Changes to an antibody Fv against a Hippea FeoA family protein

The target, a FeoA family protein from Hippea: MKLTNGEVGKSYIVASIDGGCIAKDRILKLGIIPGSTITIKRKAPLRGPFMVEVNGSDVVLGRGIASKIAIVEIK

The starting Fv, with VH and VL each numbered sequentially: VH: QVHLEESGGGLVKPGGSLRLSCVASGFTFSDYSMSWIRQAPGKGLEWLSYIHKLGVPISNADSMKGRFTISRDNARSSLYLQVHSLRVEDTAVYYCARDAQTDGGATMIFDHWGQGTLVTVSS VL: QSALTQPPSASGTPGQRVTISCSGSSSNTGVTDIHWYQQLPGTAPKLLIYSNNKRPSGVPDRFSGSRSGTSASLAISGLRSEDEADYYCAARYKFVVKAVFGTGTKVTVL

All structures and binding outcomes here were computed from models of the complex and its interface, and none was measured.

1. VH Ala106Tyr with VL Phe95Ala was predicted to bind worse than the starting design. VH Ala106, in CDR-H3, had made a main-chain hydrogen bond with target Pro34. VL Phe95, in CDR-L3, had made another with target Ile17 and packed against Ile17, Lys24 and Leu28. The variant added an aromatic ring at one site and removed one at the other, but it could not be placed reliably on the target, so the cause remained unclear. The starting design was kept.

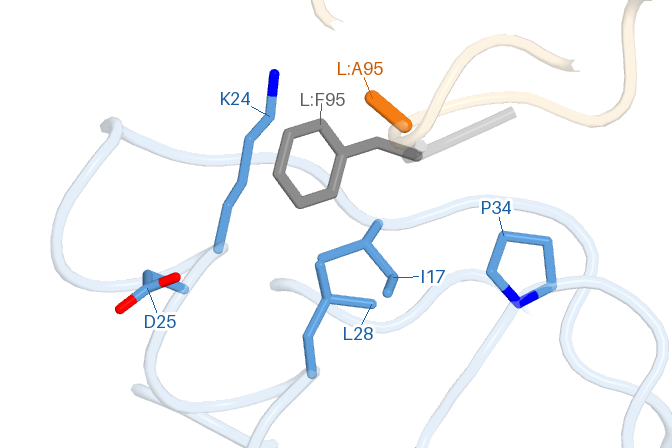
VL Phe95Ala near target Ile17, Lys24 and Leu28 in superimposed designs, with the old side chain gray, the new one orange and target residues blue. The close-ups each come from a single predicted structure, whose polar contacts are dashed; the description keeps to bonds found in a majority of the models.

2. With VL Phe95Trp and VL Val96Leu, predicted affinity fell. VL Phe95 had lain against target Ile17 and the helix carrying Lys24 and Leu28, while VL Val96 only grazed target Ser16 and Pro34. Both replacements enlarged this stretch of CDR-L3, and crowding was a possible explanation, although the binding geometry was too uncertain to show it. Neither was retained.

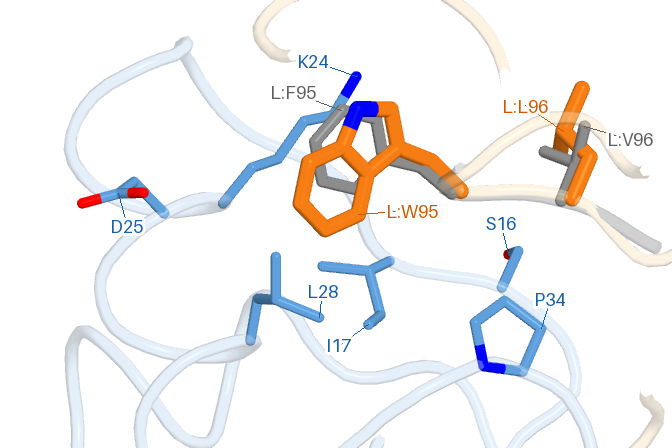
VL Phe95Trp and Val96Leu beside target Ser16, Ile17, Lys24, Leu28 and Pro34.

3. The variant carrying VH Val56Thr and VL Arg92Tyr ranked lower than the starting design and was dropped. VH Val56, in CDR-H2, had packed against Val72 on a target strand, and VL Arg92, in CDR-L3, had brushed target Pro34. Threonine has nearly the shape of valine but swaps a methyl for a hydroxyl, which may have suited the nonpolar contact poorly. With no dependable model of the complex, the loss of the arginine could equally have been responsible.

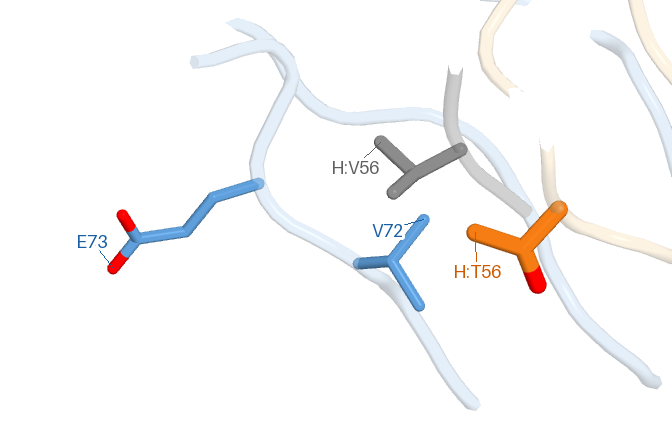
VH Val56Thr next to target Val72 and Glu73.

4. VL Thr29Asp together with VL Phe95Ala was predicted to bind better than the starting design. VL Thr29, in CDR-L1, had made no lasting contact, whereas the aspartate formed a salt bridge with target Lys24. VL Ala95 gave up the contact with target Leu28 but kept the main-chain bond to Ile17 and the packing against Ile17 and Lys24, so the phenyl ring was not needed to hold the loop there. The charge pair was a plausible source of the gain, though neither replacement was tested alone. Both were carried forward in what became the best design so far.

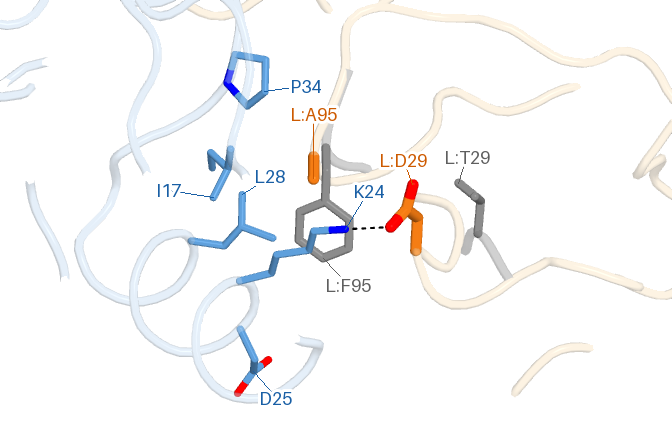
VL Thr29Asp and Phe95Ala with target Ile17, Lys24 and Leu28.

5. VH Val56Ile and VL Val97Phe gave what was expected to be a much weaker binder than the best design so far. The VH valine had rested against target Val72, and the VL valine, in CDR-L3, against target Pro34. Both replacements remained hydrophobic, which suggested a problem of size or shape at one or both sites. No trustworthy arrangement of the complex emerged, and both valines stayed.

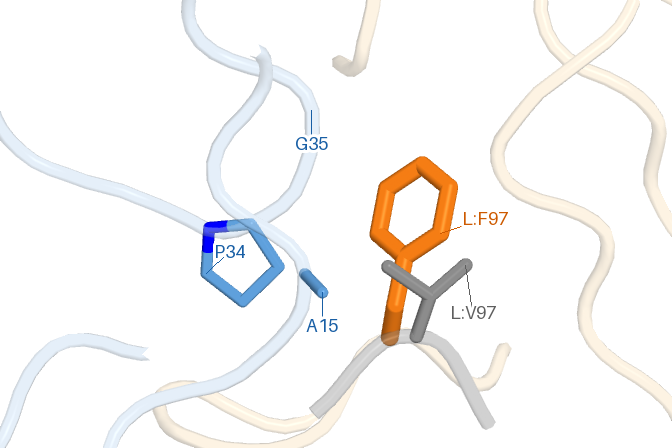
VL Val97Phe near target Ala15, Pro34 and Gly35.

6. For VH Gly104Asp with VL Arg92Leu, the predicted effect was strongly negative. VH Gly104, in CDR-H3, had lightly touched target Gly35 and Ser36, and VL Arg92 had been similarly marginal at Ile33 and Pro34. Such slight contacts did not explain the result, and the variant's placement was uncertain. Glycine permits backbone angles that other residues disfavor, so a change in loop shape was one possibility. The pair was discarded.

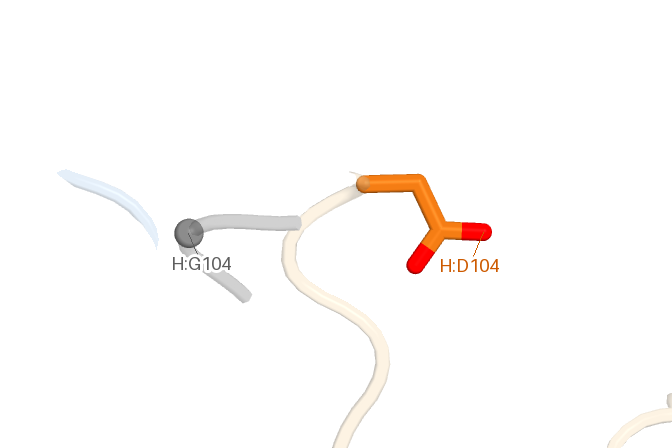
VH Gly104Asp in superimposed designs, with no target residue near enough to be drawn.

7. Combining VH Pro57Val with VH Ala106His ranked far lower than the best design so far. VH Pro57, in CDR-H2, had covered target Ile13, Ala15 and Val72, a nonpolar patch on the strands, while VH Ala106 had supplied the main-chain bond to target Pro34. A beta-branched valine might have fitted the patch poorly, or the polar histidine might have disturbed CDR-H3. The model was too unreliable to distinguish these, and neither change was kept.

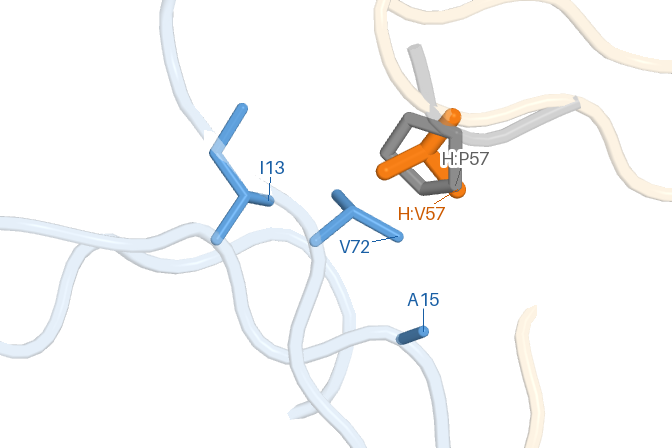
VH Pro57Val with target Ile13, Ala15 and Val72, the two designs superimposed.

8. With VH Pro57Leu and VL Gly30Asp, predicted affinity rose greatly. VH Leu57 met the same target residues as the proline, Ile13, Ala15 and Val72, and VH Leu54 lost its contact with Ile13. VL Asp30, in CDR-L1, had no persistent contact, just like the glycine before it. The contacts therefore did not account for the gain. Leucine may have filled the nonpolar patch more snugly, or the aspartate may have acted through loop shape or longer-range electrostatics. This variant, with both replacements, became the best design so far.

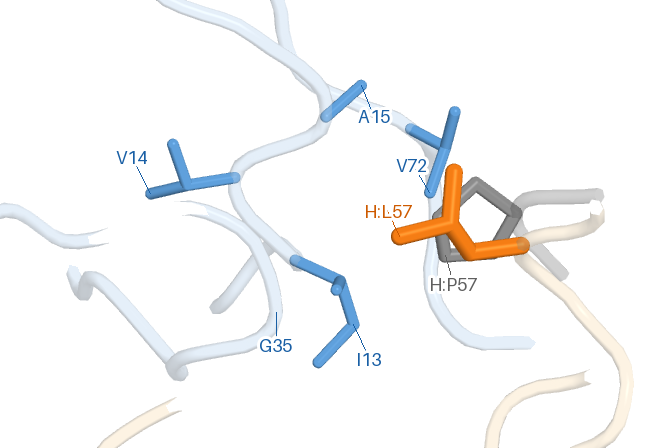
VH Pro57Leu against target Ile13, Ala15 and Val72.

9. VH Leu57Lys with VL Ala95Gln was predicted to bind far worse and was set aside. Lysine brought a charge to the position facing target Ile13, Ala15 and Val72, where burying it would be costly. Glutamine put a longer, polar side chain where VL Ala95 had sat against target Ile17 and Lys24. Either could have interfered, and the prediction did not settle on a clear binding mode.

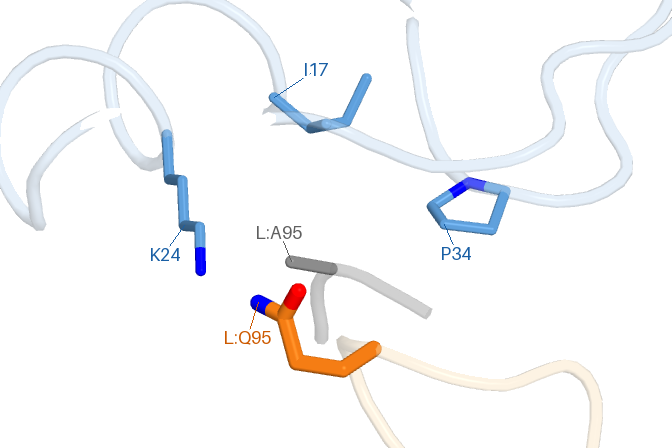
VL Ala95Gln beside target Ile17, Lys24 and Pro34.

10. The pairing of VH Leu57Phe and VL Arg92Leu also ranked far lower than the best design so far, which was retained. In that design VL Arg92 made a hydrogen bond to the backbone of target Pro34, something a leucine side chain cannot do. Phenylalanine kept VH position 57 hydrophobic, but its rigid ring may have been too large for the space over target Ile13, Ala15 and Val72. Both explanations were tentative, since the complex was poorly defined.

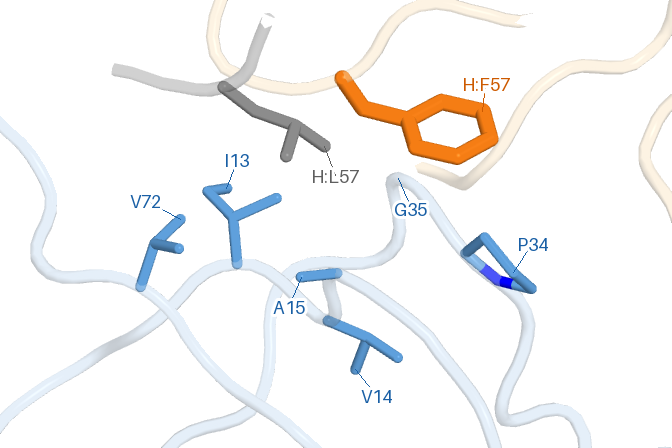
VH Leu57Phe near target Ile13, Ala15, Gly35 and Val72.

11. Predicted affinity fell sharply with VH Leu57Lys and VH Asp103Asn, and neither was adopted. VH Asp103, in CDR-H3, had only skimmed target Ser36 and Asn55, whereas VH Leu57 had been seated on the nonpolar strand patch. As in variant 9, a lysine here came with no reliable placement of the Fv. That repetition cast suspicion on the charge facing target Ile13, Ala15 and Val72, without clearing the asparagine.

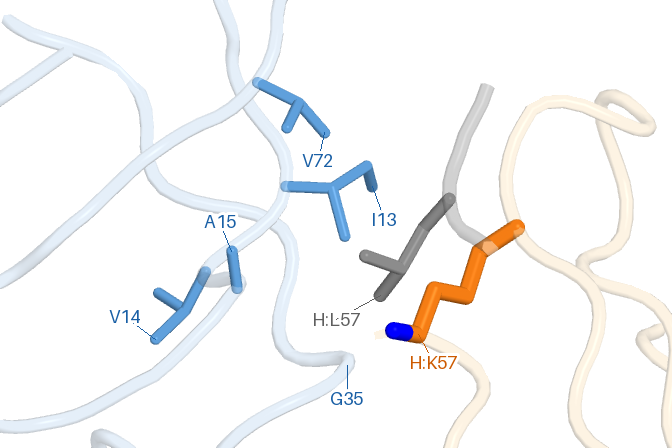
VH Leu57Lys with target Ile13, Ala15 and Val72.

12. VL Val96Tyr and VL Val97Tyr produced a variant expected to be a far weaker binder. VL Val96 had made glancing contact with target Ala15, Ser16 and Pro34, and VL Val97 had packed against Pro34. Adjacent tyrosines may have been more than this space could hold, although no convincing complex was obtained. The result agreed with variants 2 and 5, in which one or the other valine had also been enlarged. The valines remained.

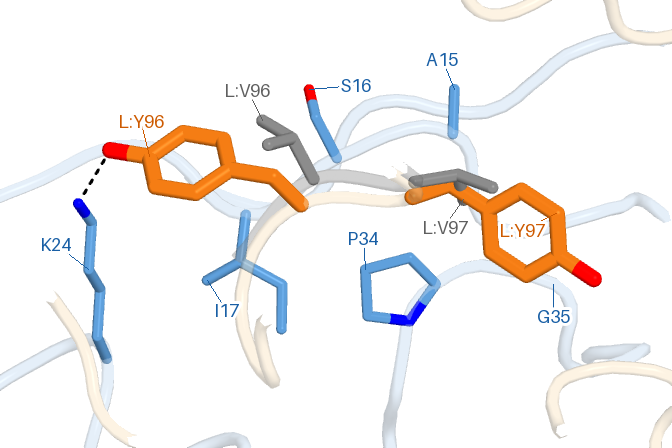
VL Val96Tyr and Val97Tyr near target Ala15, Ser16 and Pro34.

13. VH His52Val with VL Arg92Glu had a large negative predicted effect. VH His52, in CDR-H2, had packed against target Ile13 and hydrogen-bonded to the backbone of Gly35, next to the bond from VL Arg92 to the backbone of Pro34. Neither valine nor charged glutamate can donate a side-chain hydrogen bond, so the variant probably lost its hold on this target loop. Its position on the target could not be established, and it was not carried forward.

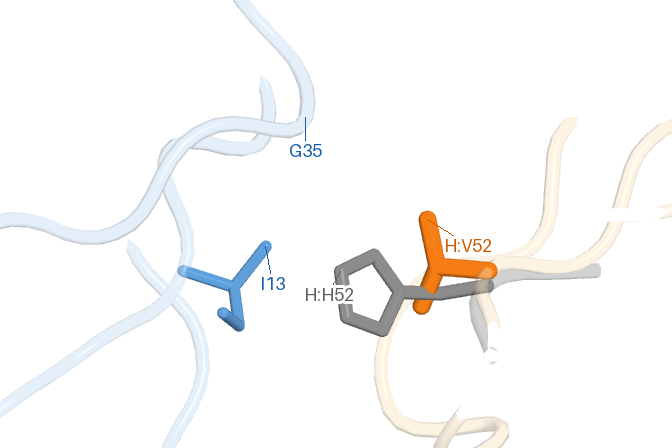
VH His52Val with target Ile13 and Gly35, the two designs superimposed.

14. The variant with VH Ala106Pro and VL Val96Ala was predicted to bind much worse than the best design so far. VH Pro106 packed against target Gly35 and lacked the alanine's main-chain bond to Pro34. Proline has no amide hydrogen and restricts the backbone, so it may have given up that bond for little useful packing. VL Ala96 still grazed target Ala15 and Pro34 but no longer reached Ser16, and its share in the decline was unknown. Both were rejected.

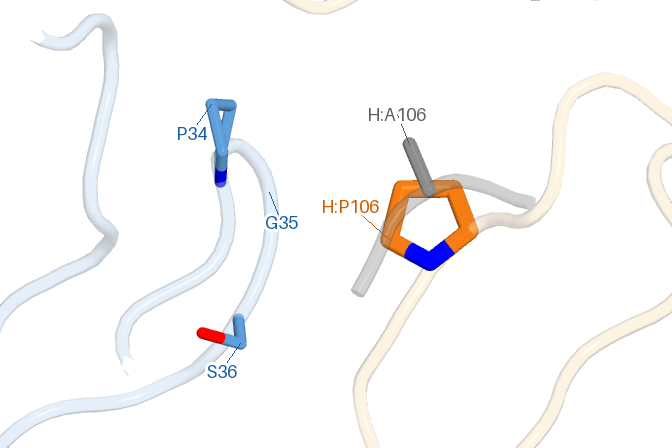
VH Ala106Pro beside target Pro34, Gly35 and Ser36.

15. VH Asp103Asn and VL Ala95Lys together ranked lower. VL Lys95 kept the main-chain bond to target Ile17 and the packing against Ile17 and Lys24, and added a hydrogen bond to the backbone of Gly19. VL Asp29 also gained a hydrogen bond with target Lys24, while VH Asn103 lost the faint contact with Ser36 and still brushed Asn55. These mostly favorable changes did not explain the outcome, though a positive charge beside target Lys24 may have offset them. The best design so far was unchanged.

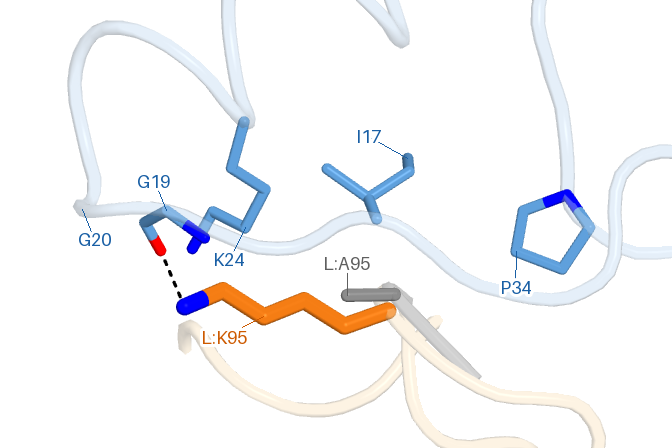
VL Ala95Lys near target Ile17, Gly19 and Lys24.

16. VH Ala106Tyr with VH Thr107Gly was predicted to bind better. The tyrosine lost the main-chain bond to target Pro34 but packed against Leu28 and Ile33, nonpolar side chains well suited to an aromatic ring. VH position 107 had no stable contact before or after, and VL Ala95 stopped packing against target Ile17. The same tyrosine had appeared in the lower-ranked variant 1, so its value seemed to depend on context. The adjacent glycine may have let CDR-H3 adjust around it, but the intervening replacements could also have mattered. Both changes were kept in the new best design so far.

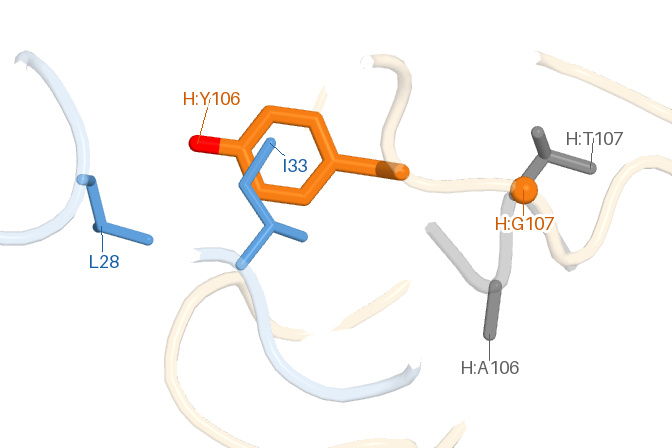
VH Ala106Tyr and Thr107Gly with target Leu28 and Ile33, the two designs superimposed.

17. With VH Tyr50Leu and VH Gly105Val, predicted affinity fell steeply. VH position 50, in CDR-H2, lost a slight contact with target Gly35, and VH Val105, in CDR-H3, grazed target Ile33 much as the glycine had. These differences were too small to explain the drop. The tyrosine may have supported the neighboring loops, or valine may have restricted the backbone next to VH Tyr106. Neither replacement was retained.

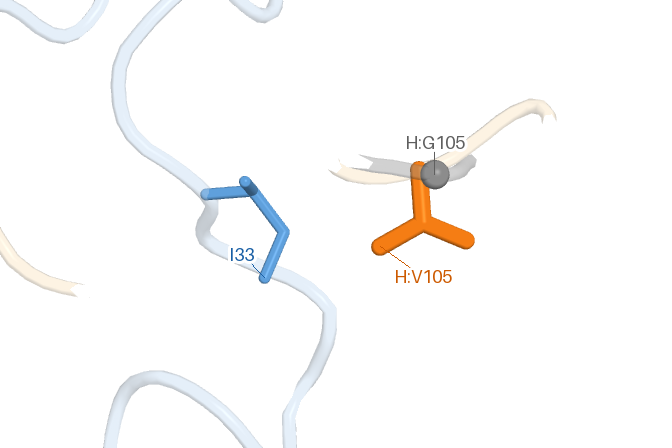
VH Gly105Val next to target Ile33.

Variant 16 was the best design overall, ranking far higher than the start and having a confidently predicted interface. It carried VH Pro57Leu, Ala106Tyr and Thr107Gly, and VL Thr29Asp, Gly30Asp and Phe95Ala.

Its sequence: VH: QVHLEESGGGLVKPGGSLRLSCVASGFTFSDYSMSWIRQAPGKGLEWLSYIHKLGVLISNADSMKGRFTISRDNARSSLYLQVHSLRVEDTAVYYCARDAQTDGGYGMIFDHWGQGTLVTVSS VL: QSALTQPPSASGTPGQRVTISCSGSSSNDDVTDIHWYQQLPGTAPKLLIYSNNKRPSGVPDRFSGSRSGTSASLAISGLRSEDEADYYCAARYKAVVKAVFGTGTKVTVL

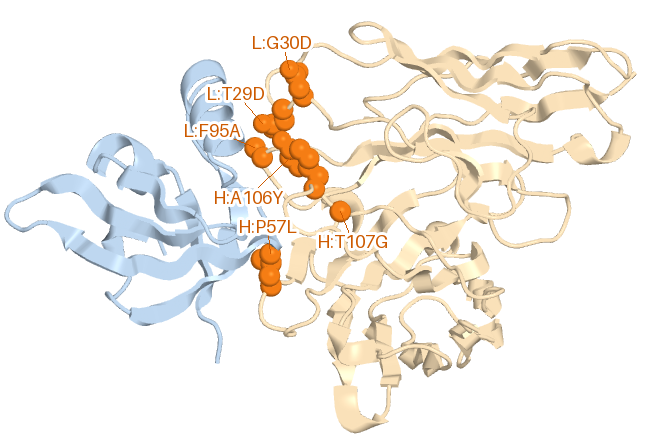
The whole final complex, with the target pale blue, the Fv pale orange and side chains that differ from the start shown as orange spheres.

The predictions favored aliphatic side chains on the target's strand patch, with VH Leu57 over Ile13, Ala15 and Val72, VH Val56 against Ile13 and Val72, and VH Leu54 against nearby Ile74. At the target's Pro34–Gly35 loop they favored side chains able to hydrogen-bond to the backbone, VH His52 and VL Arg92, with the compact VL Val97 against Pro34. Target Leu28 and Ile33 accepted an aromatic ring from VH Tyr106 in a design with glycine on both sides of it, and VL Lys94 also packed against Leu28. A small residue at VL 95 sufficed to keep the main-chain bond to target Ile17 and the contact with Lys24. The aspartates at VL 29 and 30 each arrived with a predicted gain, although the salt bridge from VL Asp29 to target Lys24 was not among the final design's main contacts.

Since every variant carried a pair of replacements, the cautions apply less firmly to single residues. The predictions disfavored variants with lysine or phenylalanine at VH 57, larger side chains at VL 96 and 97, long polar ones at VL 95, proline or histidine at VH 106, or replacements of the glycines at VH 104 and 105. They also consistently disfavored variants that lost VH His52 or VL Arg92, the side chains that held the backbone of the target loop.